# A nanobody against a bacterial single-stranded DNA-binding protein

How can a binder cover a surface that mixes water-avoiding side chains with charged ones? This site, on the single-stranded DNA-binding protein of Granulicatella sp. zg-ZJ, sets aromatic rings and small aliphatic groups among acids and bases, on both strands and loops.

Target sequence, possibly one domain of the protein: MNCVNITGYLTKELSLKILENGTKVLNIRLANNQSKKNTSGEYEVCFFNMVAYNQIAENMCQHLKKGDRIGVTGKLISEQYRDKENRECEITKITIQHVDYLM

Starting nanobody: QVQLQESGGGLEQPGGSLRLSCATSGVDIVIPNTGWYRQAPGKQRELVATFEGGTRIKYADFVEGRFTISRDNAKNTVYLQMNGLRPEDTAVYYCHAFILDLTRPTMRDYWGQGTQVTVSS

Predicted complex (target, then binder):
Amino acid sequence: MNCVNITGYLTKELSLKILENGTKVLNIRLANNQSKKNTSGEYEVCFFNMVAYNQIAENMCQHLKKGDRIGVTGKLISEQYRDKENRECEITKITIQHVDYLM
Amino acid sequence: QVQLQESGGGLEQPGGSLRLSCATSGVDIVIPNTGWYRQAPGKQRELVATFEGGTRIKYADFVEGRFTISRDNAKNTVYLQMNGLRPEDTAVYYCHAFILDLTRPTMRDYWGQGTQVTVSS
């Protein structure tokens, strides 16, 4: 089983990319804050990198802006890439399967 | 350092208008919630109008369509247009923002110092 459920805030403006094969891709970085304040009176935050494809990506771009709150159902994926020094790297992302528009 | 700067309060006649402004200073911030609260003498602070989660707007019932909230995200500024003012609208009006600081990173509530709105009876 590979299932993630996270709520959070969009940290940047949404930019839809279209790949050469026609696939529409949206990368986001979601801020998930803790439910309770720390000793300094602030909510600590974790960032999560997420990706949406095609219809989900388009719908998100049409309805959402930086600062909007969403709920995400998705799954963890590992992506490999090469850095500037041509070293093989790995990043964990969340593939978005469903968006709850909590606005 | 994040700061909220309010302006636009003052004295008005019943039926008059005022426009409140609140500018939020800071770099590398996101402001998902921002709006206005008020507190009359001897009463608890109460919501007037707010943006929640970006663009969703909530108004208190007593606003009755008389006030309009708007924002300019490029300037990190929120406005409250107050029309049809009544003596019971007399209060200190506070700017509020729930702000994500991308550099710490944390979220917290920020409050302005308040601006007095007085509507003569």
């Amino acid at each position: 089983m590979n299932c993630v459920n996270i709520t959070g805030y969009l940290t940047k403006e949404l930019s839809l990319k279209i790949l050469e094969n026609g696939t529409k891709v949206l990368n986001i970085r979601l801020a998930n804050n803790q439910s309770k304040k720390n000793t300094s009176g602030e909510y600590e935050v974790c960032f999560f990198n997420m990706v949406a494809y095609n219809q989900i990506a388009e719908n998100m771009c049409q309805h959402l802006k930086k600062g909007d709150r969403i709920g995400v159902t998705g799954k963890l994926i590992s992506e490999q890439y090469r850095d500037k020094e041509n070293r093989e790297c790995e990043i964990t992302k969340i593939t978005i399967q469903h968006v709850d528009y909590l606005m | 350092q994040v700061q909220l700067q309010e302006s636009g309060g003052g004295l008005e006649q019943p039926g008059g208008s005022l426009r409140l402004s609140c500018a939020t200073s800071g770099v590398d911030i996101v402001i998902p919630n921002t709006g206005w609260y008020r507190q009359a003498p001897g009463k608890q602070r109460e919501l007037v109008a707010t943006f929640e989660g970006g663009t969703r707007i909530k108004y208190a019932d007593f606003v009755e369509g008389r006030f309009t909230i708007s924002r300019d995200n490029a300037k990190n500024t929120v406005y409250l247009q107050m029309n049809g003012l009544r003596p019971e609208d007399t209060a200190v009006y506070y700017c509020h923002a729930f702000i994500l600081d991308l550099t710490r990173p944390t979220m917290r509530d920020y409050w302005g110092q308040g601006t007095q709105v007085t509507v003569s009876s």

Nothing here is measured in a lab: the structures are predicted, and each effect is judged from the computed interface. Numbering runs sequentially along each chain, not by an antibody scheme. Changes are always in the binder, and the partners they touch belong to the target. Each round is built on the running best and compared with it.

## CDR3 and its neighboring loops

Round 1. Binder Pro32, in CDR1, packs against target Tyr9 and Gly67. Thr106, in CDR3, touches target Glu42 and Tyr43 and hydrogen-bonds to Glu42. What do Pro32Tyr and Thr106Ile do?

Result: The pair is strongly disfavored by the calculation. Both residues keep their packing partners, but isoleucine lacks the hydroxyl for the hydrogen bond. Binder Val30 and Leu102 also leave target Thr11, so the bulky tyrosine may be displacing the loops.

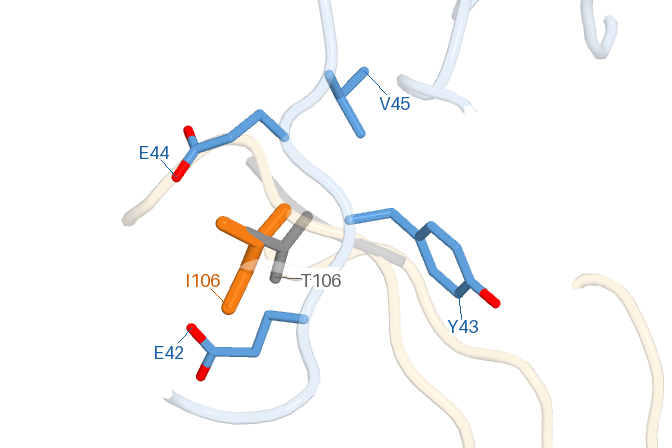
Thr106Ile near target Glu42 and Tyr43, with the old side chain gray, the new one orange and target residues blue. The close-ups each come from a single predicted structure, whose polar contacts are dashed; the discussion ignores those that don't recur across predictions.

Round 2. Arg56, in CDR2, rests on target Met103. Met107, in CDR3, contacts target Tyr9, Asn33 and Val45 and forms a backbone-to-backbone hydrogen bond with Tyr43. How do Arg56Leu and Met107Val fare?

Result: The calculation strongly disfavors them and finds no reliable binding position. Valine may be too short to fill methionine's place, though the lost arginine could also matter.

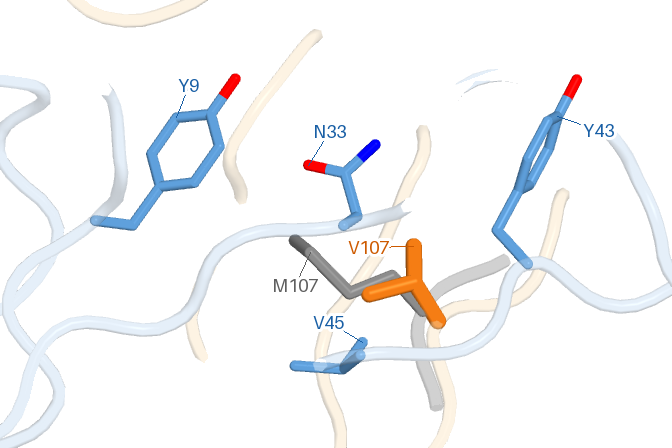
Met107Val among target Tyr9, Asn33, Tyr43 and Val45.

Round 3. Binder Leu102, in CDR3, lies against target Thr11 and Phe47. What if Leu102Gln accompanies Arg56Leu, at the contact with target Met103?

Result: This variant is heavily disfavored, and its placement is uncertain. A polar amide plausibly suits the phenylalanine ring less well than leucine does, but Arg56Leu may share the cost.

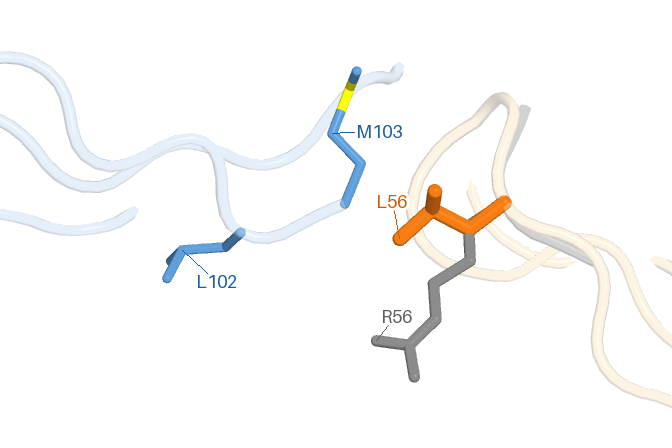
Arg56Leu near target Leu102 and Met103, with the variant laid onto the earlier pose.

Round 4. Leu100, in CDR3, touches target Val45, as does Met107 alongside its Tyr9, Asn33 and Tyr43 contacts. What follows from Leu100Tyr with Met107Val?

Result: The calculation strongly disfavors the pair and cannot place it with confidence. The ring could crowd position 100 while valine underfills 107. The starting design remains the running best.

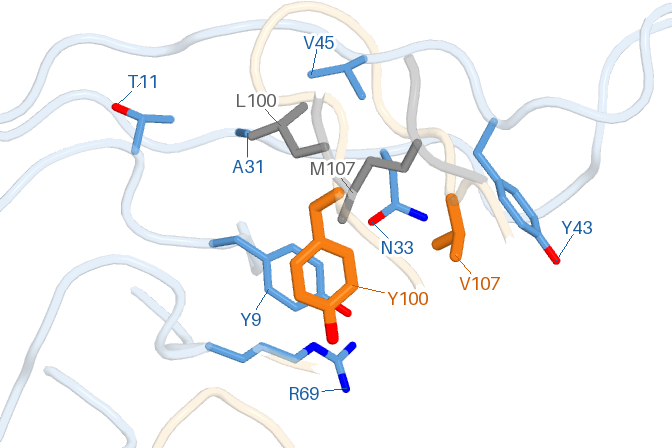
Leu100Tyr and Met107Val, overlaid on the earlier pose, near target Tyr9, Ala31 and Val45.

Round 5. Pro32 sits against target Tyr9 and Gly67, and CDR3's Pro105 against target Val45 and Phe47. What happens with Pro32Leu and Pro105Arg?

Result: The pair is favored by the calculation and becomes the running best. Leu32 keeps both partners. Arg105 stays on Phe47 and gains a backbone-to-backbone hydrogen bond with Val45, which fits the fact that proline has no amide hydrogen to donate. This may outweigh the like charge of nearby target Arg29, though neither change is tested alone. Elsewhere, binder Leu100 reaches Phe47 and Met107 reaches Ala31, while Thr106 loses its hydrogen bond to Glu42.

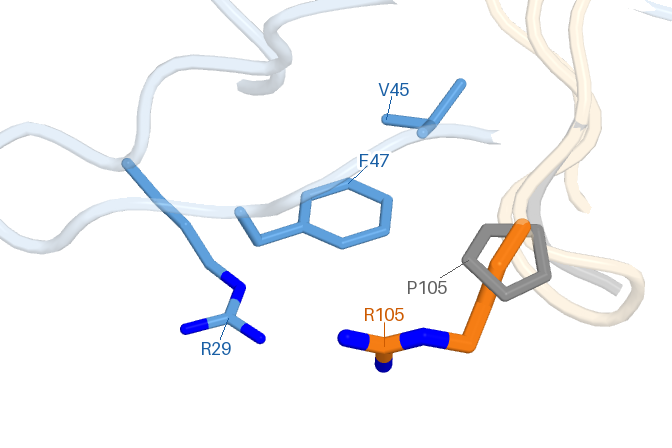
Pro105Arg beside target Arg29, Val45 and Phe47.

Round 6. Leu32 now covers target Tyr9 and Gly67, and Leu100 meets target Ala31, Val45 and Phe47. How do Leu32Phe and Leu100Asp compare?

Result: They are sharply disfavored, with no dependable model of the complex. Burying a carboxylate among nonpolar groups is probably costly, and phenylalanine may be too large at 32.

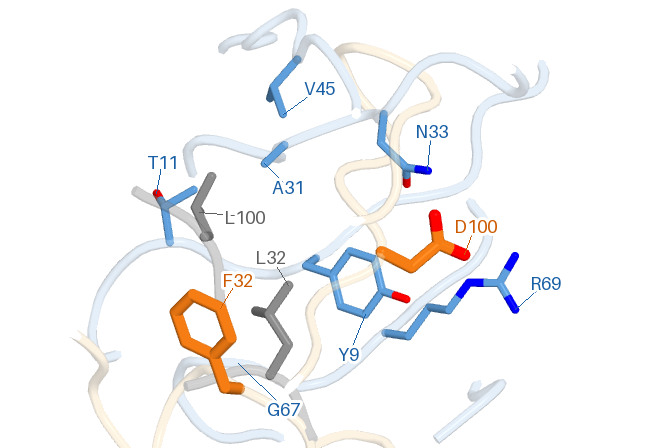
Leu100Asp and Leu32Phe, laid onto the earlier pose, near target Tyr9, Ala31, Val45 and Gly67.

Round 7. Arg104, in CDR3, forms a salt bridge with target Glu42. Met107 packs against target Tyr9, Ala31, Asn33 and Val45, its backbone bonded to Tyr43. What do Arg104Lys and Met107Phe bring?

Result: The calculation strongly disfavors them. Yet Lys104 keeps the salt bridge, binder Arg108 adds another to Glu42, and Phe107 retains every contact while also packing against Tyr43. The contacts do not explain the loss.

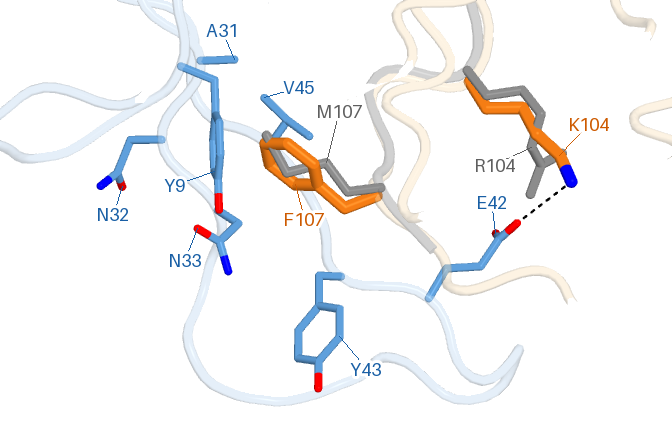
Met107Phe and Arg104Lys with target Tyr9, Asn33, Glu42, Tyr43 and Val45.

## CDR2 and the central CDR3 contacts

Round 8. Gly54, in CDR2, hydrogen-bonds through its backbone to target Asp68. Met107 still sits among target Tyr9, Ala31, Asn33 and Val45. What is the effect of Gly54Ser with Met107Ile?

Result: Favored by the calculation, this becomes the running best, carrying Leu32 and Arg105 forward too. Ser54 keeps the backbone bond, adds a side-chain hydrogen bond to Asp68 and touches target Lys65. Ile107 gives up Ala31 but packs against Tyr43, keeping its backbone bond there. A hydroxyl suits a carboxylate, and a branched side chain suits strand-like pairing, so either change could contribute.

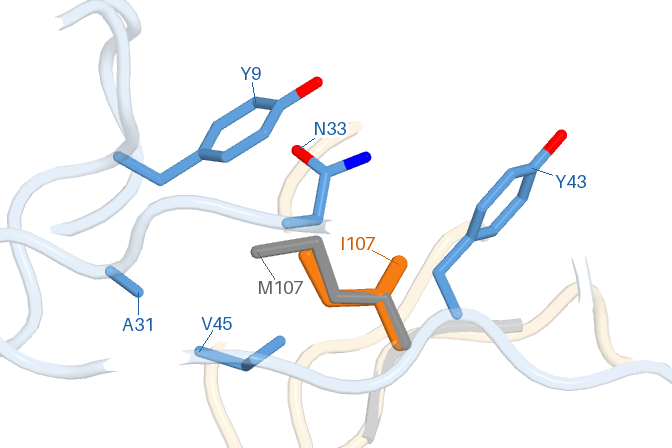
Met107Ile with target Tyr9, Ala31, Asn33, Tyr43 and Val45.

Round 9. Thr55, in CDR2, touches target Met103, and Thr106 leans on target Glu42. Do Thr55Lys and Thr106Val make a difference?

Result: The calculation is essentially indifferent, so neither is kept. Each new residue has the same partner as before, suggesting that neither threonine hydroxyl is needed here.

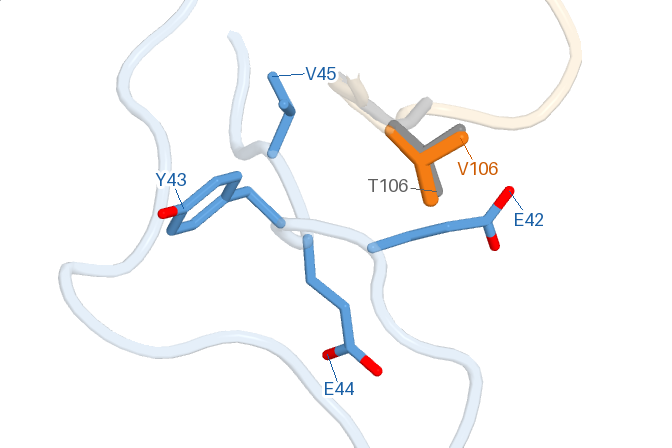
Thr106Val beside target Glu42, Tyr43, Glu44 and Val45.

Round 10. Binder Ile31, in CDR1, only grazes target Gly67. Ser54 touches target Lys65 and hydrogen-bonds to Asp68. What about Ile31Trp with Ser54Asp?

Result: They are strongly disfavored, and the predicted arrangement is unreliable. Aspartate would put a negative charge beside Asp68, a likely source of repulsion. Tryptophan might also disturb CDR1.

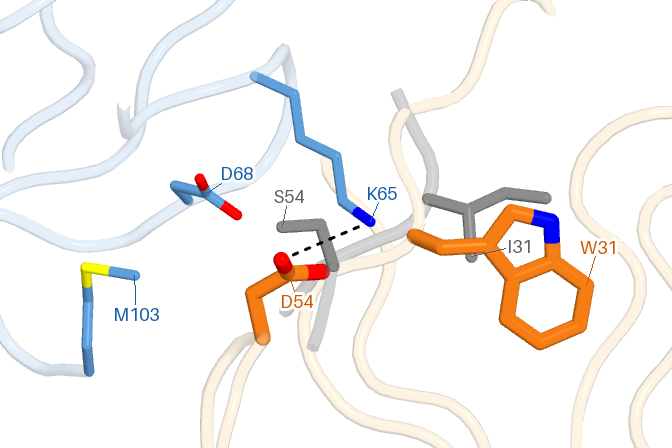
Ser54Asp and Ile31Trp near target Lys65, Asp68 and Met103.

Round 11. Glu52, in CDR2, has no consistent target partner, while Thr55 rests against target Met103. How does the interface respond to Glu52Tyr and Thr55Lys?

Result: The pair is neither favored nor disfavored, and the running best stands. Tyr52 brushes Met103, and Lys55 makes only faint contact with target Gln62 and His63. These positions seem too peripheral to count for much.

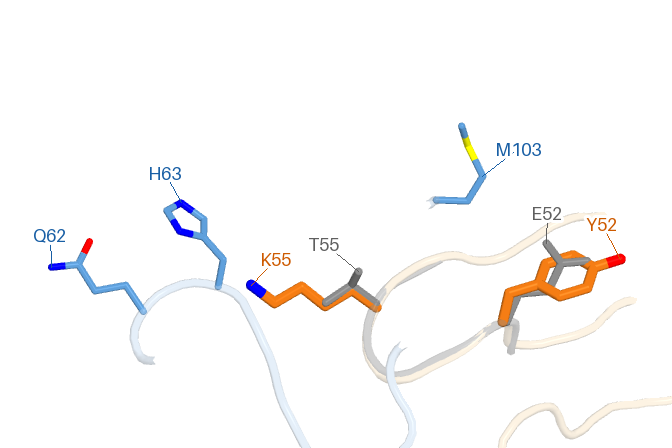
Thr55Lys and Glu52Tyr near target Gln62, His63 and Met103.

Round 12. Thr106 contacts target Glu42. Ile107 packs against target Tyr9, Asn33, Tyr43 and Val45. What comes of Thr106Tyr and Ile107Leu?

Result: The calculation rates them about level with the running best, which stays. Both keep their contacts, including the backbone bond to Tyr43, so leucine appears to substitute adequately. Binder Arg104 loses its salt bridge, while Arg56 gains a hydrogen bond to the backbone of target Met103.

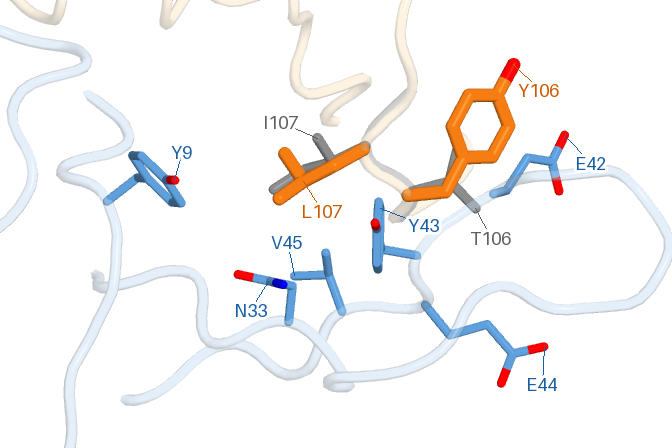
Ile107Leu and Thr106Tyr with target Tyr9, Asn33, Glu42, Tyr43 and Val45.

Round 13. Ile31 lightly touches target Gly67, and Leu100 now packs against target Ala31 and Val45. Where do Ile31Thr and Leu100Ile lead?

Result: The calculation strongly disfavors the pair. Thr31 still grazes Gly67, but Ile100 loses Val45 and only skims Tyr9 and Ala31. Moving the branch point toward the backbone may spoil the fit, although the change at 31 could contribute.

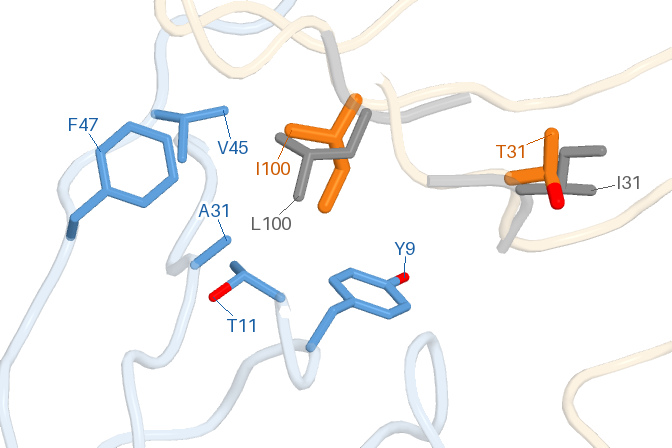
Leu100Ile and Ile31Thr near target Tyr9, Ala31, Val45 and Phe47.

## CDR1 beside Tyr9 and Gly67, with CDR3

Round 14. Leu32 spans target Tyr9 and Gly67. Arg105 touches target Phe47, bonds to the Val45 backbone and lies near Arg29. What do Leu32Gln and Arg105Leu do?

Result: They are heavily disfavored. Gln32 loses Gly67, while Leu105 keeps the Phe47 contact and backbone bond and removes the like-charge pairing. Binder Thr106 even regains its hydrogen bond to Glu42. These contacts leave the size of the drop unexplained.

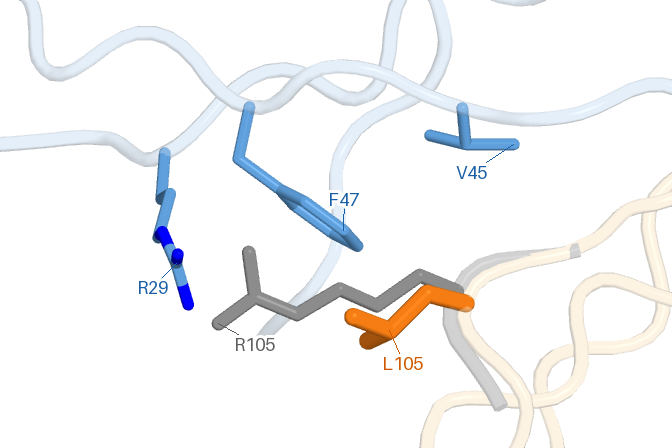
Arg105Leu beside target Arg29, Val45 and Phe47.

Round 15. Leu32 and Ile107 both touch target Tyr9, with the first also on Gly67 and the second on Asn33, Tyr43 and Val45. How does Leu32Phe fare with Ile107Val?

Result: This combination is strongly disfavored by the calculation. Phe32 keeps its partners, but Val107 no longer reaches Tyr9. Binder Leu100 also loses Ala31, and Leu102 loses Thr11. A larger residue at 32 and a smaller one at 107 may together unseat CDR3.

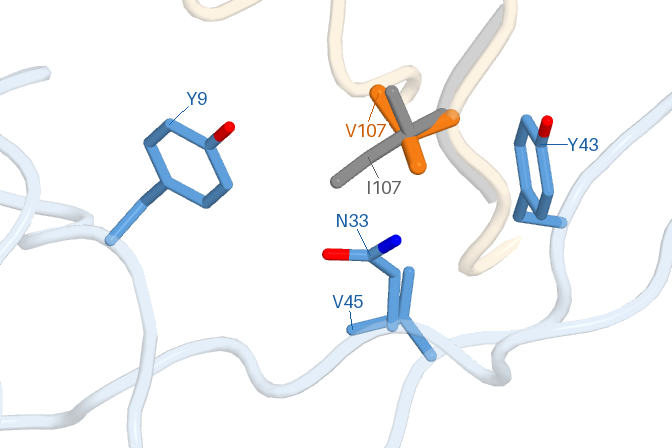
Ile107Val among target Tyr9, Asn33, Tyr43 and Val45.

Round 16. Leu32 lies on target Tyr9 and Gly67, and binder Leu102 on target Thr11 and Phe47. What happens with Leu32Ser and Leu102Asp?

Result: The calculation disfavors them, clearly but less severely than the previous pair. Ser32 keeps Tyr9 and hydrogen-bonds to the Gly67 backbone. Asp102 trades its packing for a salt bridge with target Arg29. The new polar bonds apparently do not repay the lost nonpolar contact.

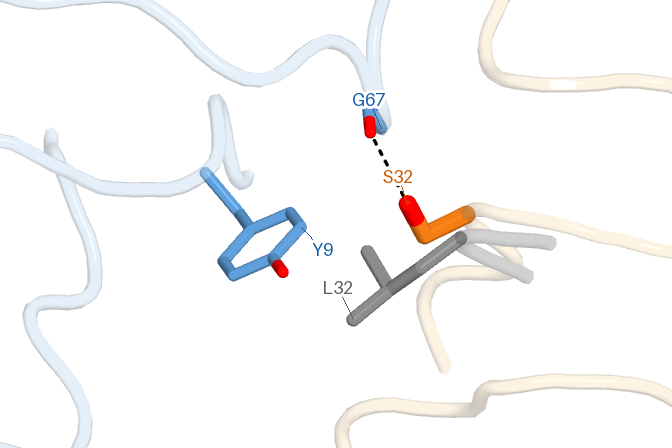
Leu32Ser beside target Tyr9 and Gly67.

Round 17. Arg108, in CDR3, rests against target Glu42, while Leu32 touches target Tyr9 and Gly67. What is the effect of Leu32Ile and Arg108Lys?

Result: The calculation shows no real preference, and neither is kept. Ile32 holds Tyr9 but loses Gly67, and Lys108 adds a salt bridge to its Glu42 contact. The effects may be small or may cancel.

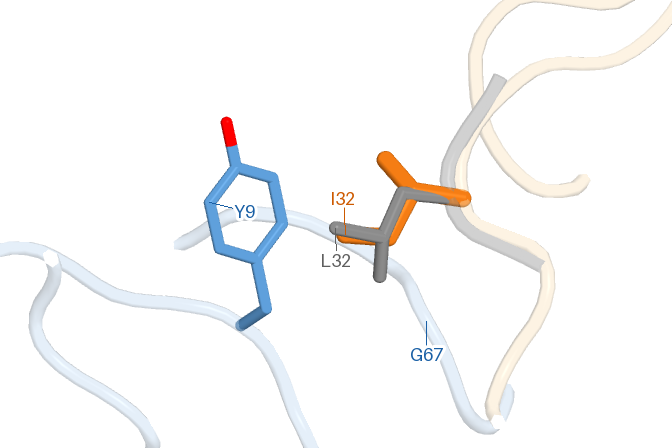
Leu32Ile beside target Tyr9 and Gly67.

Round 18. With Leu32 on target Tyr9 and Gly67 and Thr106 on target Glu42, what do Leu32Asn and Thr106Ile produce?

Result: They come out about even, leaving the running best in place. Asn32 keeps Tyr9 and hydrogen-bonds to the Gly67 backbone, and Ile106 extends to target Tyr43 and Glu44. Isoleucine's tolerance here points toward Pro32Tyr as the difficulty in round 1, although the surrounding design differs.

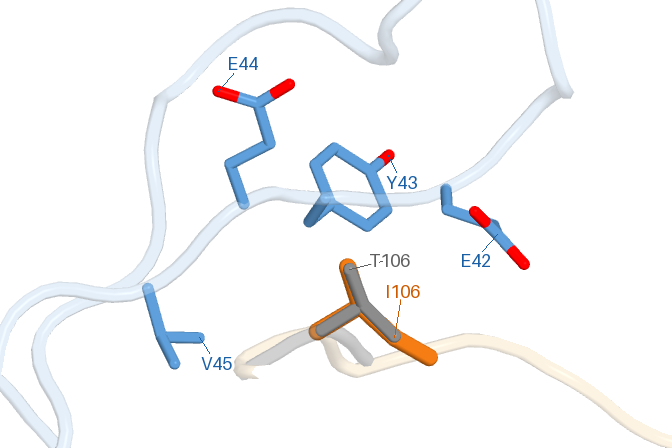
Thr106Ile with target Glu42, Tyr43, Glu44 and Val45.

Round 19. Leu32 packs against target Tyr9 and Gly67, and Arg104 pairs with target Glu42. What follows from Leu32Glu and Arg104Glu?

Result: The calculation strongly disfavors them and yields no trustworthy placement. Glu104 would likely turn attraction to Glu42 into repulsion, and Glu32 would bring charge to a packing site.

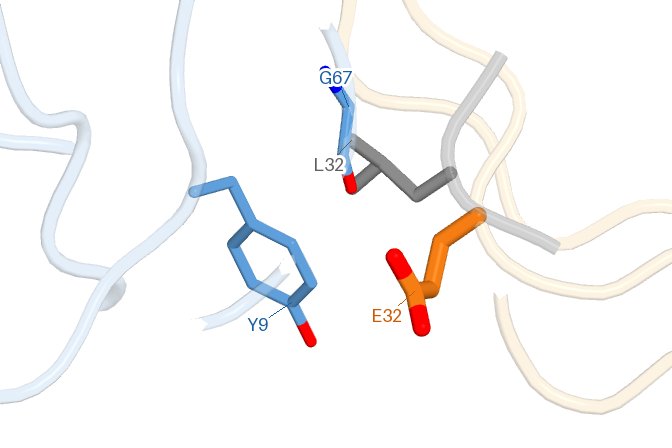
Leu32Glu near target Tyr9 and Gly67.

## The whole interface

The overall best comes from round 8 and carries Pro32Leu, Gly54Ser, Pro105Arg and Met107Ile. The calculation strongly favors it over the start and models its interface with confidence.

Final nanobody: QVQLQESGGGLEQPGGSLRLSCATSGVDIVILNTGWYRQAPGKQRELVATFEGSTRIKYADFVEGRFTISRDNAKNTVYLQMNGLRPEDTAVYYCHAFILDLTRRTIRDYWGQGTQVTVSS

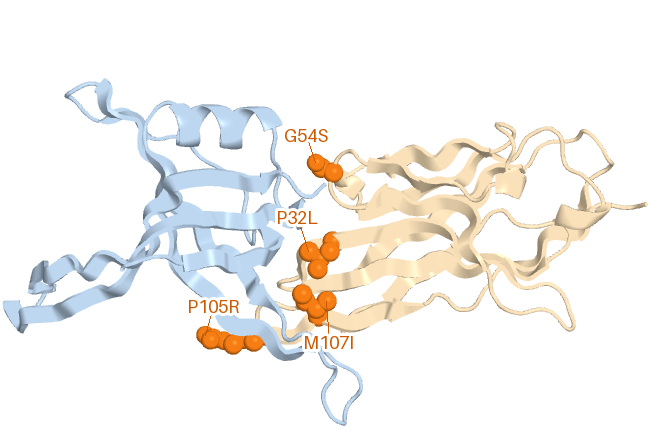
The final complex, with the target pale blue, the binder pale orange and side chains that differ from the start as orange spheres.

What does this target want? Since changes come in pairs, preferences at single positions are inferences. The predictions favor aliphatic CDR3 side chains of the right shape: leucine at 100 against target Ala31 and Val45, leucine at 102 against Thr11 and Phe47, and isoleucine or leucine at 107 against Tyr9, Asn33, Tyr43 and Val45. They also favor backbone hydrogen bonds from binder 105 and 107 to target Val45 and Tyr43, with arginine at 105 despite nearby Arg29.

Around that center, the predictions favor serine at 54 beside target Asp68, arginine at 104 near Glu42, and a medium-sized, uncharged residue at 32 against Tyr9, where leucine, isoleucine and asparagine appear in comparable designs. Binder positions 52, 55, 106 and 108 look tolerant. On this computed evidence, avoid aromatic rings at 32, 100 and 107, valine at 107, polar replacements for binder Leu100 and Leu102, and acids facing target Glu42 or Asp68.